The binder covers a largely helical face of the DUF357 domain-containing protein from Thermoplasmata archaeon M8B2D. Small alanines and glycines lie there among larger hydrophobic side chains and a few charged ones.

Target sequence: MTKSQYDLIVAAVYDGKKLLESIKKQKTSLPAEYIRGMNFGIDLGTRALDMYADFLKGIGHSIIDDPERQN

Starting binder, an 80-residue minibinder: SRLAEYVAEFILEFFDEINDIVTNGPVSRRTLTLLIVKGFLMLGIGVPVEEVEEEEEVDEEEEDELKDEVIEILRERLNR

This is the structural model for those sequences.
Amino acid sequence: MTKSQYDLIVAAVYDGKKLLESIKKQKTSLPAEYIRGMNFGIDLGTRALDMYADFLKGIGHSIIDDPERQN
Amino acid sequence: SRLAEYVAEFILEFFDEINDIVTNGPVSRRTLTLLIVKGFLMLGIGVPVEEVEEEEEVDEEEEDELKDEVIEILRERLNR
């Protein structure tokens, strides 16, 4: 992928983290017993997105077109 | 753990899907953001209720270990 494509994905991940945190905050009125599984799912999804961001950062130098341009 | 493997496998599959989407045509930042949020919400919702209750009992120490385990699985999958 190109650097522009990689940067787009990273930017979308950042925006997605903010959106997920906003969704999590909007659910403040629900009873804990009804939303226990939902809170766990949203928390897991948020944590997994962080892991995905770290994963992208770890492999970004391997997948950006800089090696391809240096053919 | 089973949860760590579930999360790691999703991340690998999702990375491939997003890479394919981005390389196959123009996609807006907003569209990509919504796909990412939807994907990771669906991941979290897909965990069985039984595993949810187990994680809540043991949770804070296992949460740190979950991240470490997922990252280790990802590194193993990419190296092989």

Nothing here rests on measurement; every structure and outcome is computed.

Initially, binder helix 1 lies against target I9, Y52 and F55, helix 2 covers target A12, G16, L20 and L49, and helix 3 reaches target M51. Each step makes substitutions in the reference, the best binder so far, and is compared with it.

## Step 1

Q: How do F15V and P48L affect the thermodynamic favourability of binding?

A: It is predicted to go up, and both enter the reference. In helix 1, V15 keeps target Y52 but gives up F55, L56, I59 and I63. In helix 2, L48 meets target R36, G37 and F40, where proline had no lasting contact. That added packing may help, but the binder also shifts, and neither substitution is tested alone.

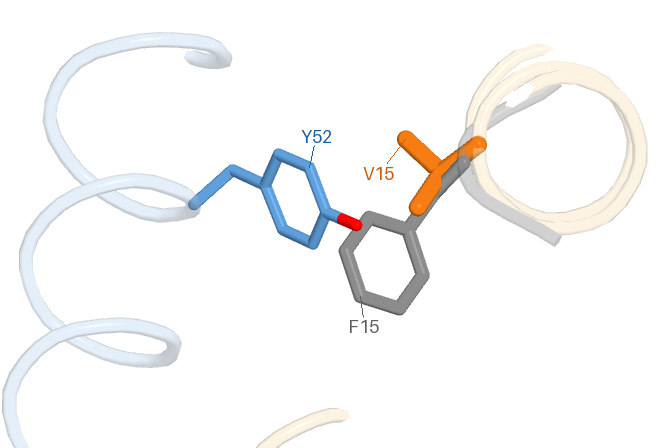
F15V beside target Y52, with the old binder overlaid on the new pose (old side chain gray, new orange, target blue). Here and below, any dashes link polar atoms that lie close in one sampled model; the text follows the consensus of the predictions, so the two can differ.

## Step 2

Q: Predict the direction in which T33I, V49I and D68E shift affinity.

A: Neither direction; predicted affinity is about the same, and the reference stays. I33 adds target A12 to its D15 contact, while I49 keeps target Y34 but loses E33. E68, still acidic, preserves the salt bridge to target R47.

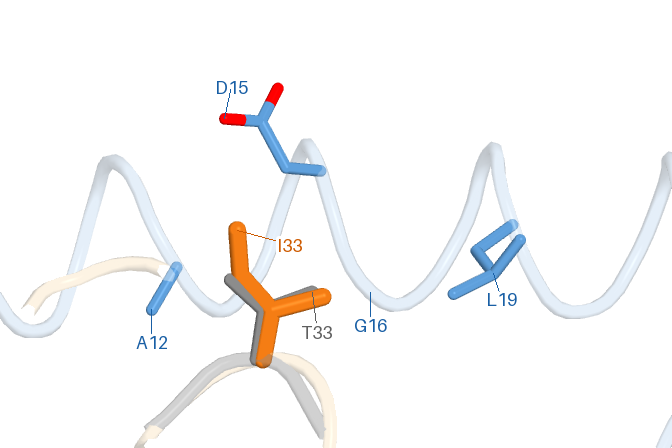
T33I with target A12, D15, G16 and L19.

## Step 3

Q: True or false: N19V, T23V and R29H would cost the binder some binding.

A: False; predicted binding improves, and all three carry forward. V19 trades a hydrogen bond to target Y52 for hydrophobic contact with I9, while position 23 still only grazes target Q5. In helix 2, H29 replaces the salt bridge to target D15 with a hydrogen bond and adds A12, suggesting a snug fit for the compact ring.

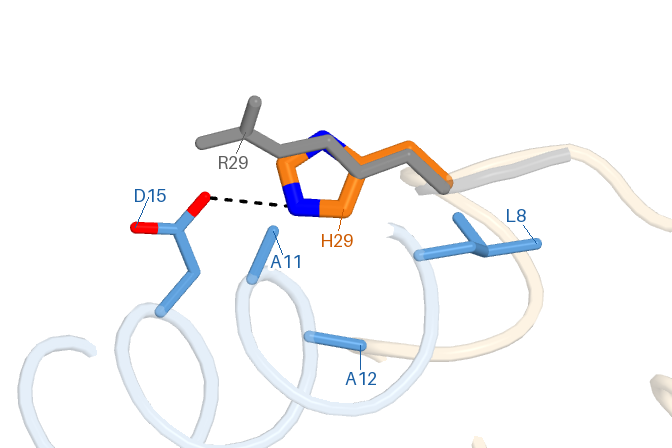
R29H with target L8, A11, A12 and D15.

## Step 4

Q: Could you say whether L32V, T33W and V58W are likely to hurt the interaction?

A: Yes, the predicted loss is large. V32 retains target L8 and A12, W33 adds target A12 and L19, and loop residue W58 keeps its backbone hydrogen bond to target R36. The contacts offer little explanation, though tryptophan may be too bulky at 33.

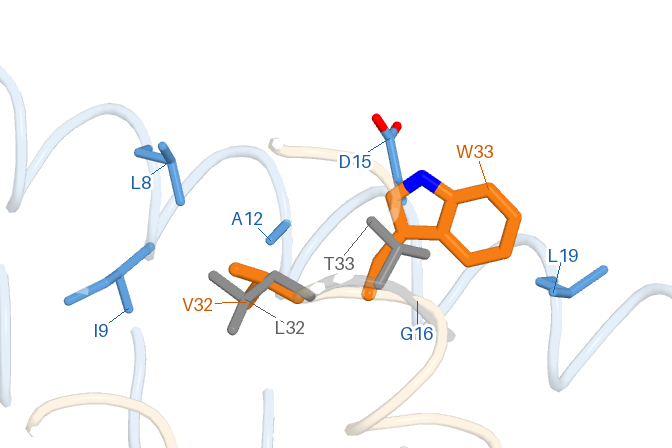
T33W and L32V with target L8, I9, A12, D15, G16 and L19.

## Step 5

Q: How does the favourability of binding respond to I36F, V49R and V58E?

A: It goes down in the prediction. F36 meets the same target residues as isoleucine (A12, V13 and L49), and R49 remains marginal. E58 loses the backbone hydrogen bond to target R36. That loss or crowding by the new ring could be responsible.

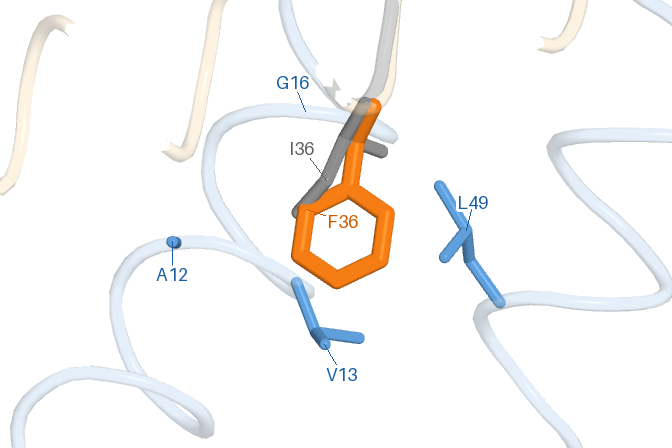
I36F with target A12, V13, G16 and L49.

## Step 6

Q: Which way do H29S, I45W and R75L move affinity?

A: Downward; predicted affinity drops sharply. S29 loses histidine's packing and its hydrogen bond to target D15. In helix 2, W45 keeps target Y34 but loses G37 and M38, while L75 still meets target M51. Thinner packing at two sites plausibly adds up.

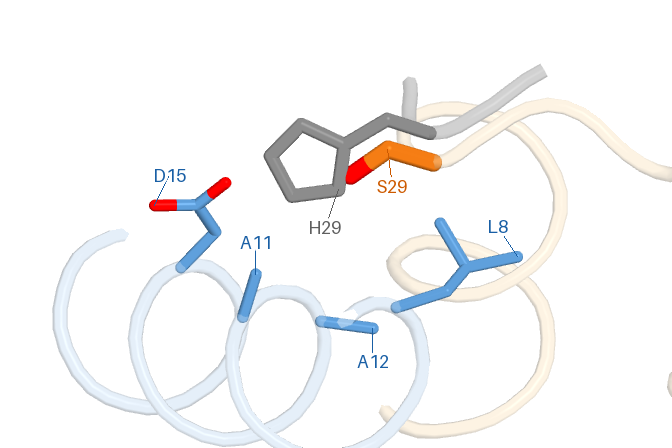
H29S with target L8, A11, A12 and D15.

## Step 7

Q: True or false: V22A, D64E and K67A would weaken binding.

A: False; predicted binding is retained, and the reference stands. A22 keeps target I9 but loses Q5 and L8, A67 forfeits a salt bridge to target D43, and position 64 stays off the interface. New contacts, from binder V23 to target Q5 and binder L32 to target I9, may compensate.

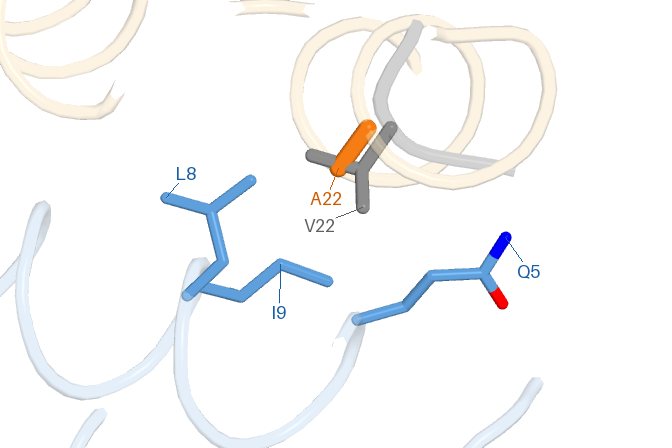
V22A with target Q5, L8 and I9.

## Step 8

Q: Would you expect V15M and T33V to harm the interaction?

A: No, the modelled interaction stays about the same, so neither is adopted. M15 adds target L49 and V33 adds target A12. Meanwhile binder H29 loses target L8 and A12, and binder I36 loses target V13, perhaps cancelling the gains.

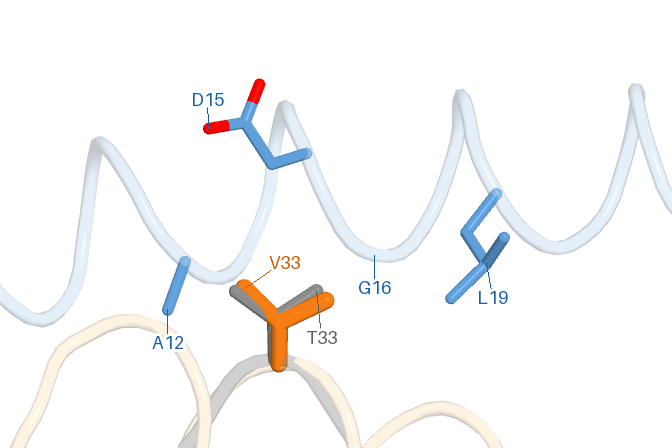
T33V with target A12, D15, G16 and L19.

## Step 9

Q: What do F40H, V49T and V70G do to the favourability of binding?

A: It is predicted to fall steeply, and the binder cannot be placed reliably. Binder F40 had rested on target L20, G45, A48 and L49, a nonpolar patch that probably suits histidine poorly. V70 had covered target L44, and glycine may also loosen helix 3. V49 had hardly any contact.

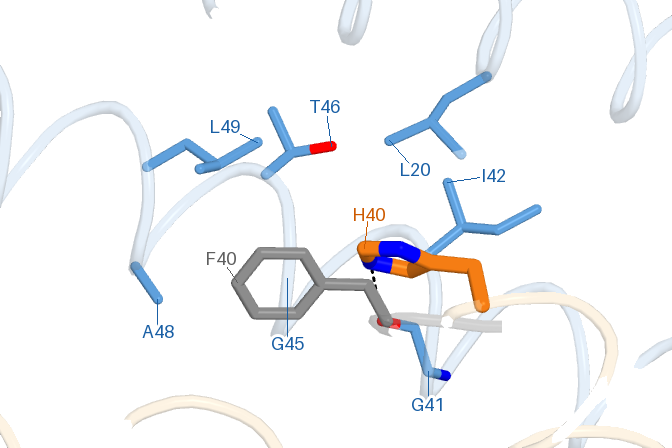
F40H with target residues including L20, G45, A48 and L49.

## Step 10

Q: Predict how affinity shifts with L34F, L43V and E60L.

A: Downward; computed affinity drops. The original residues only brush target L19, L44 and R36, respectively, and their replacements make no persistent contact. Such faint contacts leave the result largely unexplained.

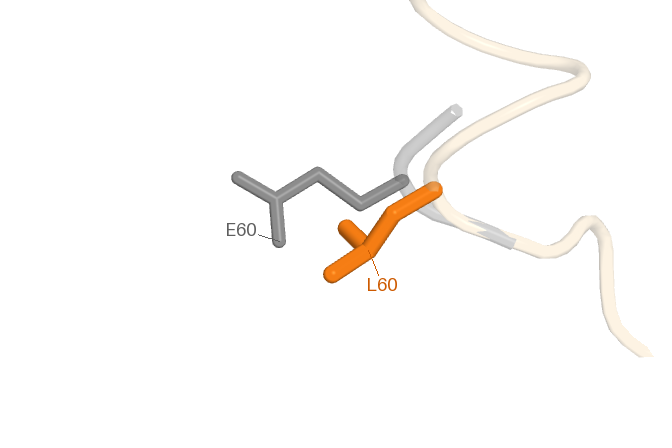
E60L, with no target residue near enough to draw.

## Step 11

Q: True or false: I36P, V47Q and E63D would sacrifice some binding.

A: True; much predicted binding is lost, and no dependable complex emerges. I36 had packed against target A12, V13 and L49, and V47 against target F40, while E63 paired with target R36. Proline may disrupt helix 2, although the other substitutions could contribute.

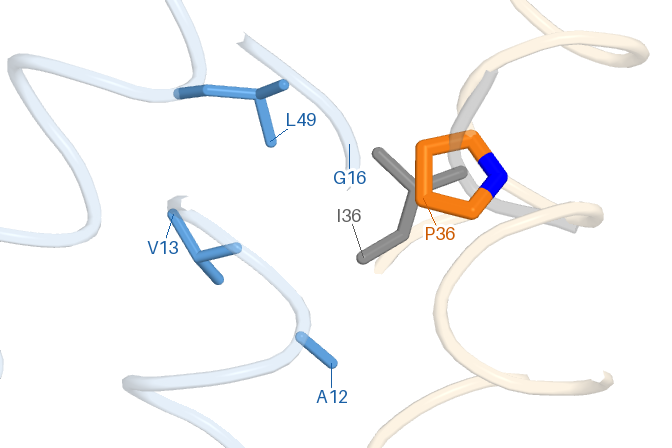
I36P with target A12, V13, G16 and L49.

## Step 12

Q: Could you tell me whether V27A, L34A and I45N are likely to hurt?

A: Yes, they are predicted to weaken the interaction. Positions 27 and 34 had little target contact to lose. N45 keeps target Y34 and G37 but loses M38, suggesting that a short polar side chain covers this patch less well than isoleucine.

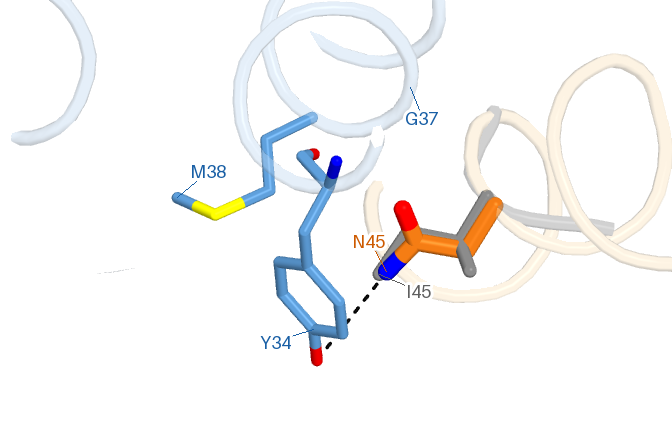
I45N with target Y34, G37 and M38.

## Step 13

Q: How is the favourability of binding affected by F40L and L78F?

A: It goes down greatly in the model. L40 keeps target G45 and L49 but no longer reaches L20 or A48. In helix 3, F78 adds target Y52 to M51 and F55. Position 40 may need a broad ring as well as hydrophobicity, though its effect is not isolated.

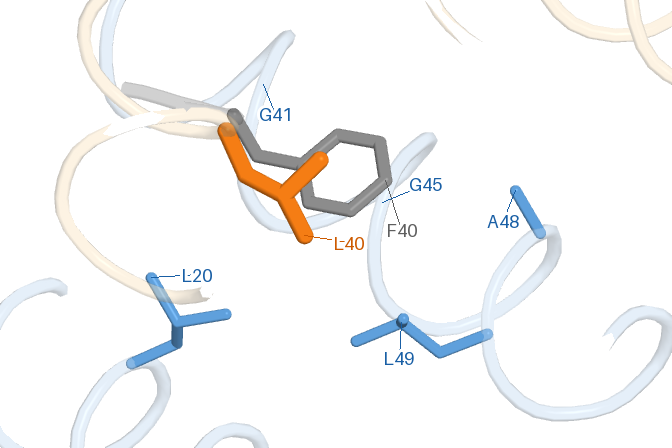
F40L with target L20, G41, G45, A48 and L49.

## Step 14

Q: In which direction do E63L, I71L and R80Q shift affinity?

A: Upward; predicted affinity rises, and all three join the reference. L63 offers target F40 a nonpolar neighbour, while binder E60 takes over the salt bridge to target R36. L71 adds target A48 to L44, R47 and M51, and Q80 stays clear. Better helix 3 packing may outweigh binder K67 losing its salt bridge to target D43 and approaching the like-charged R47.

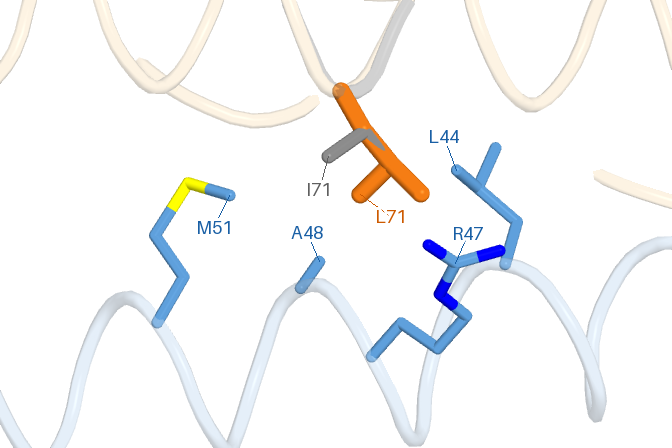
I71L with target L44, R47, A48 and M51.

## Step 15

Q: True or false: V19M, V22Y and L66R would reduce binding.

A: True; the computed loss is large. M19 adds target Y52, Y22 loses target Q5, and R66 puts a charge against target F40. Binder H29 and L32 also lose target L8, so the larger helix 1 residues may disturb neighbouring packing.

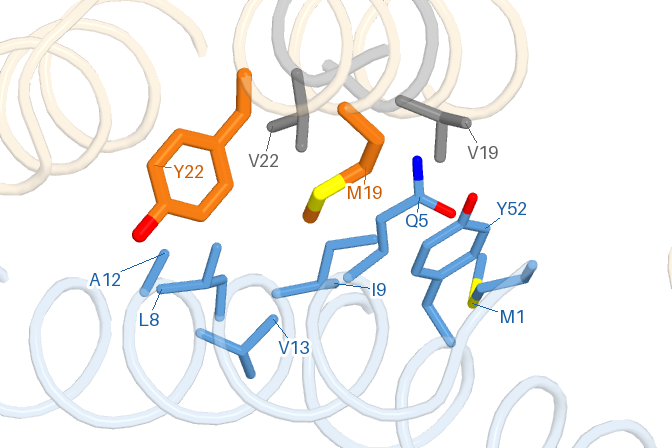
V22Y and V19M with target residues including Q5, L8, I9 and Y52.

## Step 16

Q: Would you say I45Q, E54L and D59T are likely to damage the interaction?

A: Yes, severely, by prediction. Q45 loses target Y34, G37 and M38, while positions 54 and 59 had little or no contact. The binder shifts, moving its I11 from target L44 to M51 and Y52. Losing a hydrophobic anchor at 45 is a plausible cause.

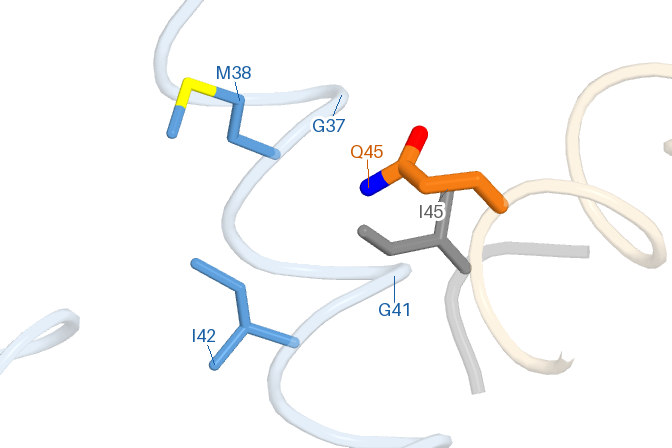
I45Q with target G37, M38, G41 and I42, the old binder overlaid on the new pose.

## Step 17

Q: How do T33V and V52E change the favourability of binding?

A: It is predicted to drop a long way. V33 adds target A12, and position 52 has no stable target contact before or after. Yet the binder shifts, its V19 losing target I9 and its V22 losing target L8. The local contacts do not explain this.

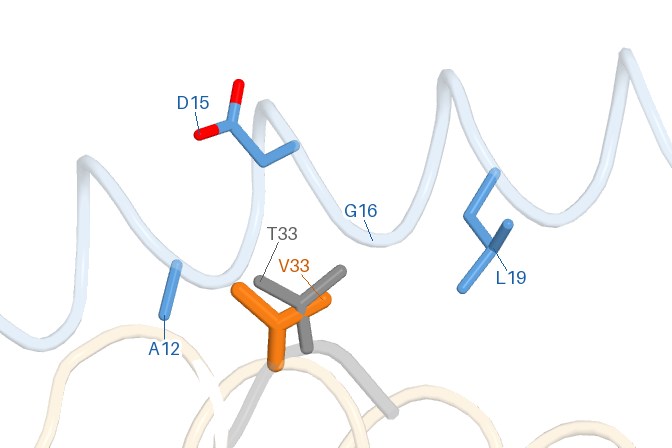
T33V beside target A12, D15, G16 and L19.

## Step 18

Q: Predict where T33V and I45Q take affinity.

A: Downward; modelled affinity falls heavily. V33 again adds target A12, while Q45 merely skims target M38 and G41. Step 16 and the tolerance of T33V in step 8 point toward I45Q, although step 17 leaves T33V under some suspicion.

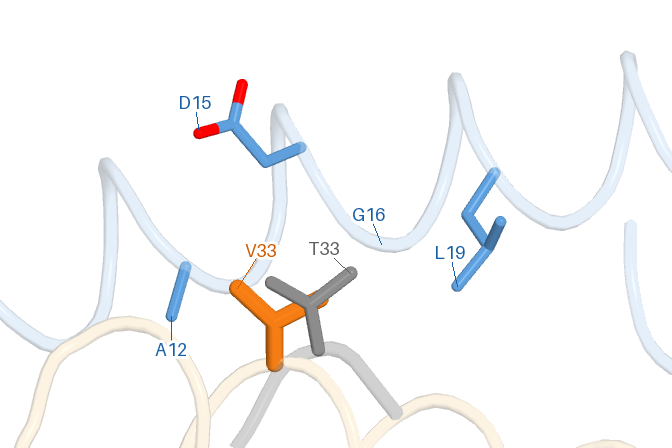
T33V near target A12, D15, G16 and L19.

## What the target wants

The best design comes from step 14 and carries F15V, N19V, T23V, R29H, P48L, E63L, I71L and R80Q. It is predicted to bind far better than the start, with a confidently modelled interface.

Final sequence: SRLAEYVAEFILEFVDEIVDIVVNGPVSHRTLTLLIVKGFLMLGIGVLVEEVEEEEEVDEEELDELKDEVLEILRERLNQ

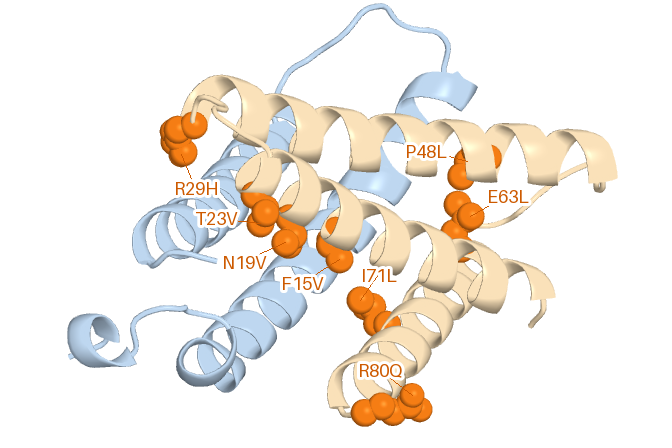
The final complex, with the target pale blue, the binder pale orange and side chains changed from the start as orange spheres.

The predictions favour a hydrophobic face on binder helix 2: branched I36 against target A12, V13 and L49, aromatic F40 across target L20, G45, A48 and L49, aliphatic I45 on target Y34, G37 and M38, and L48 beside target F40. They also favour compact valines at binder 15, 19 and 22, and leucines at 63 and 71. Polar contacts complete the interface, with binder H29, E60 and D68 meeting target D15, R36 and R47, respectively.

Because substitutions come in groups, individual preferences remain inferences. The predictions argue against proline or phenylalanine at binder 36, smaller or more polar residues at 40, polar or very bulky ones at 45, serine at 29, and large aromatics at 22 or 33.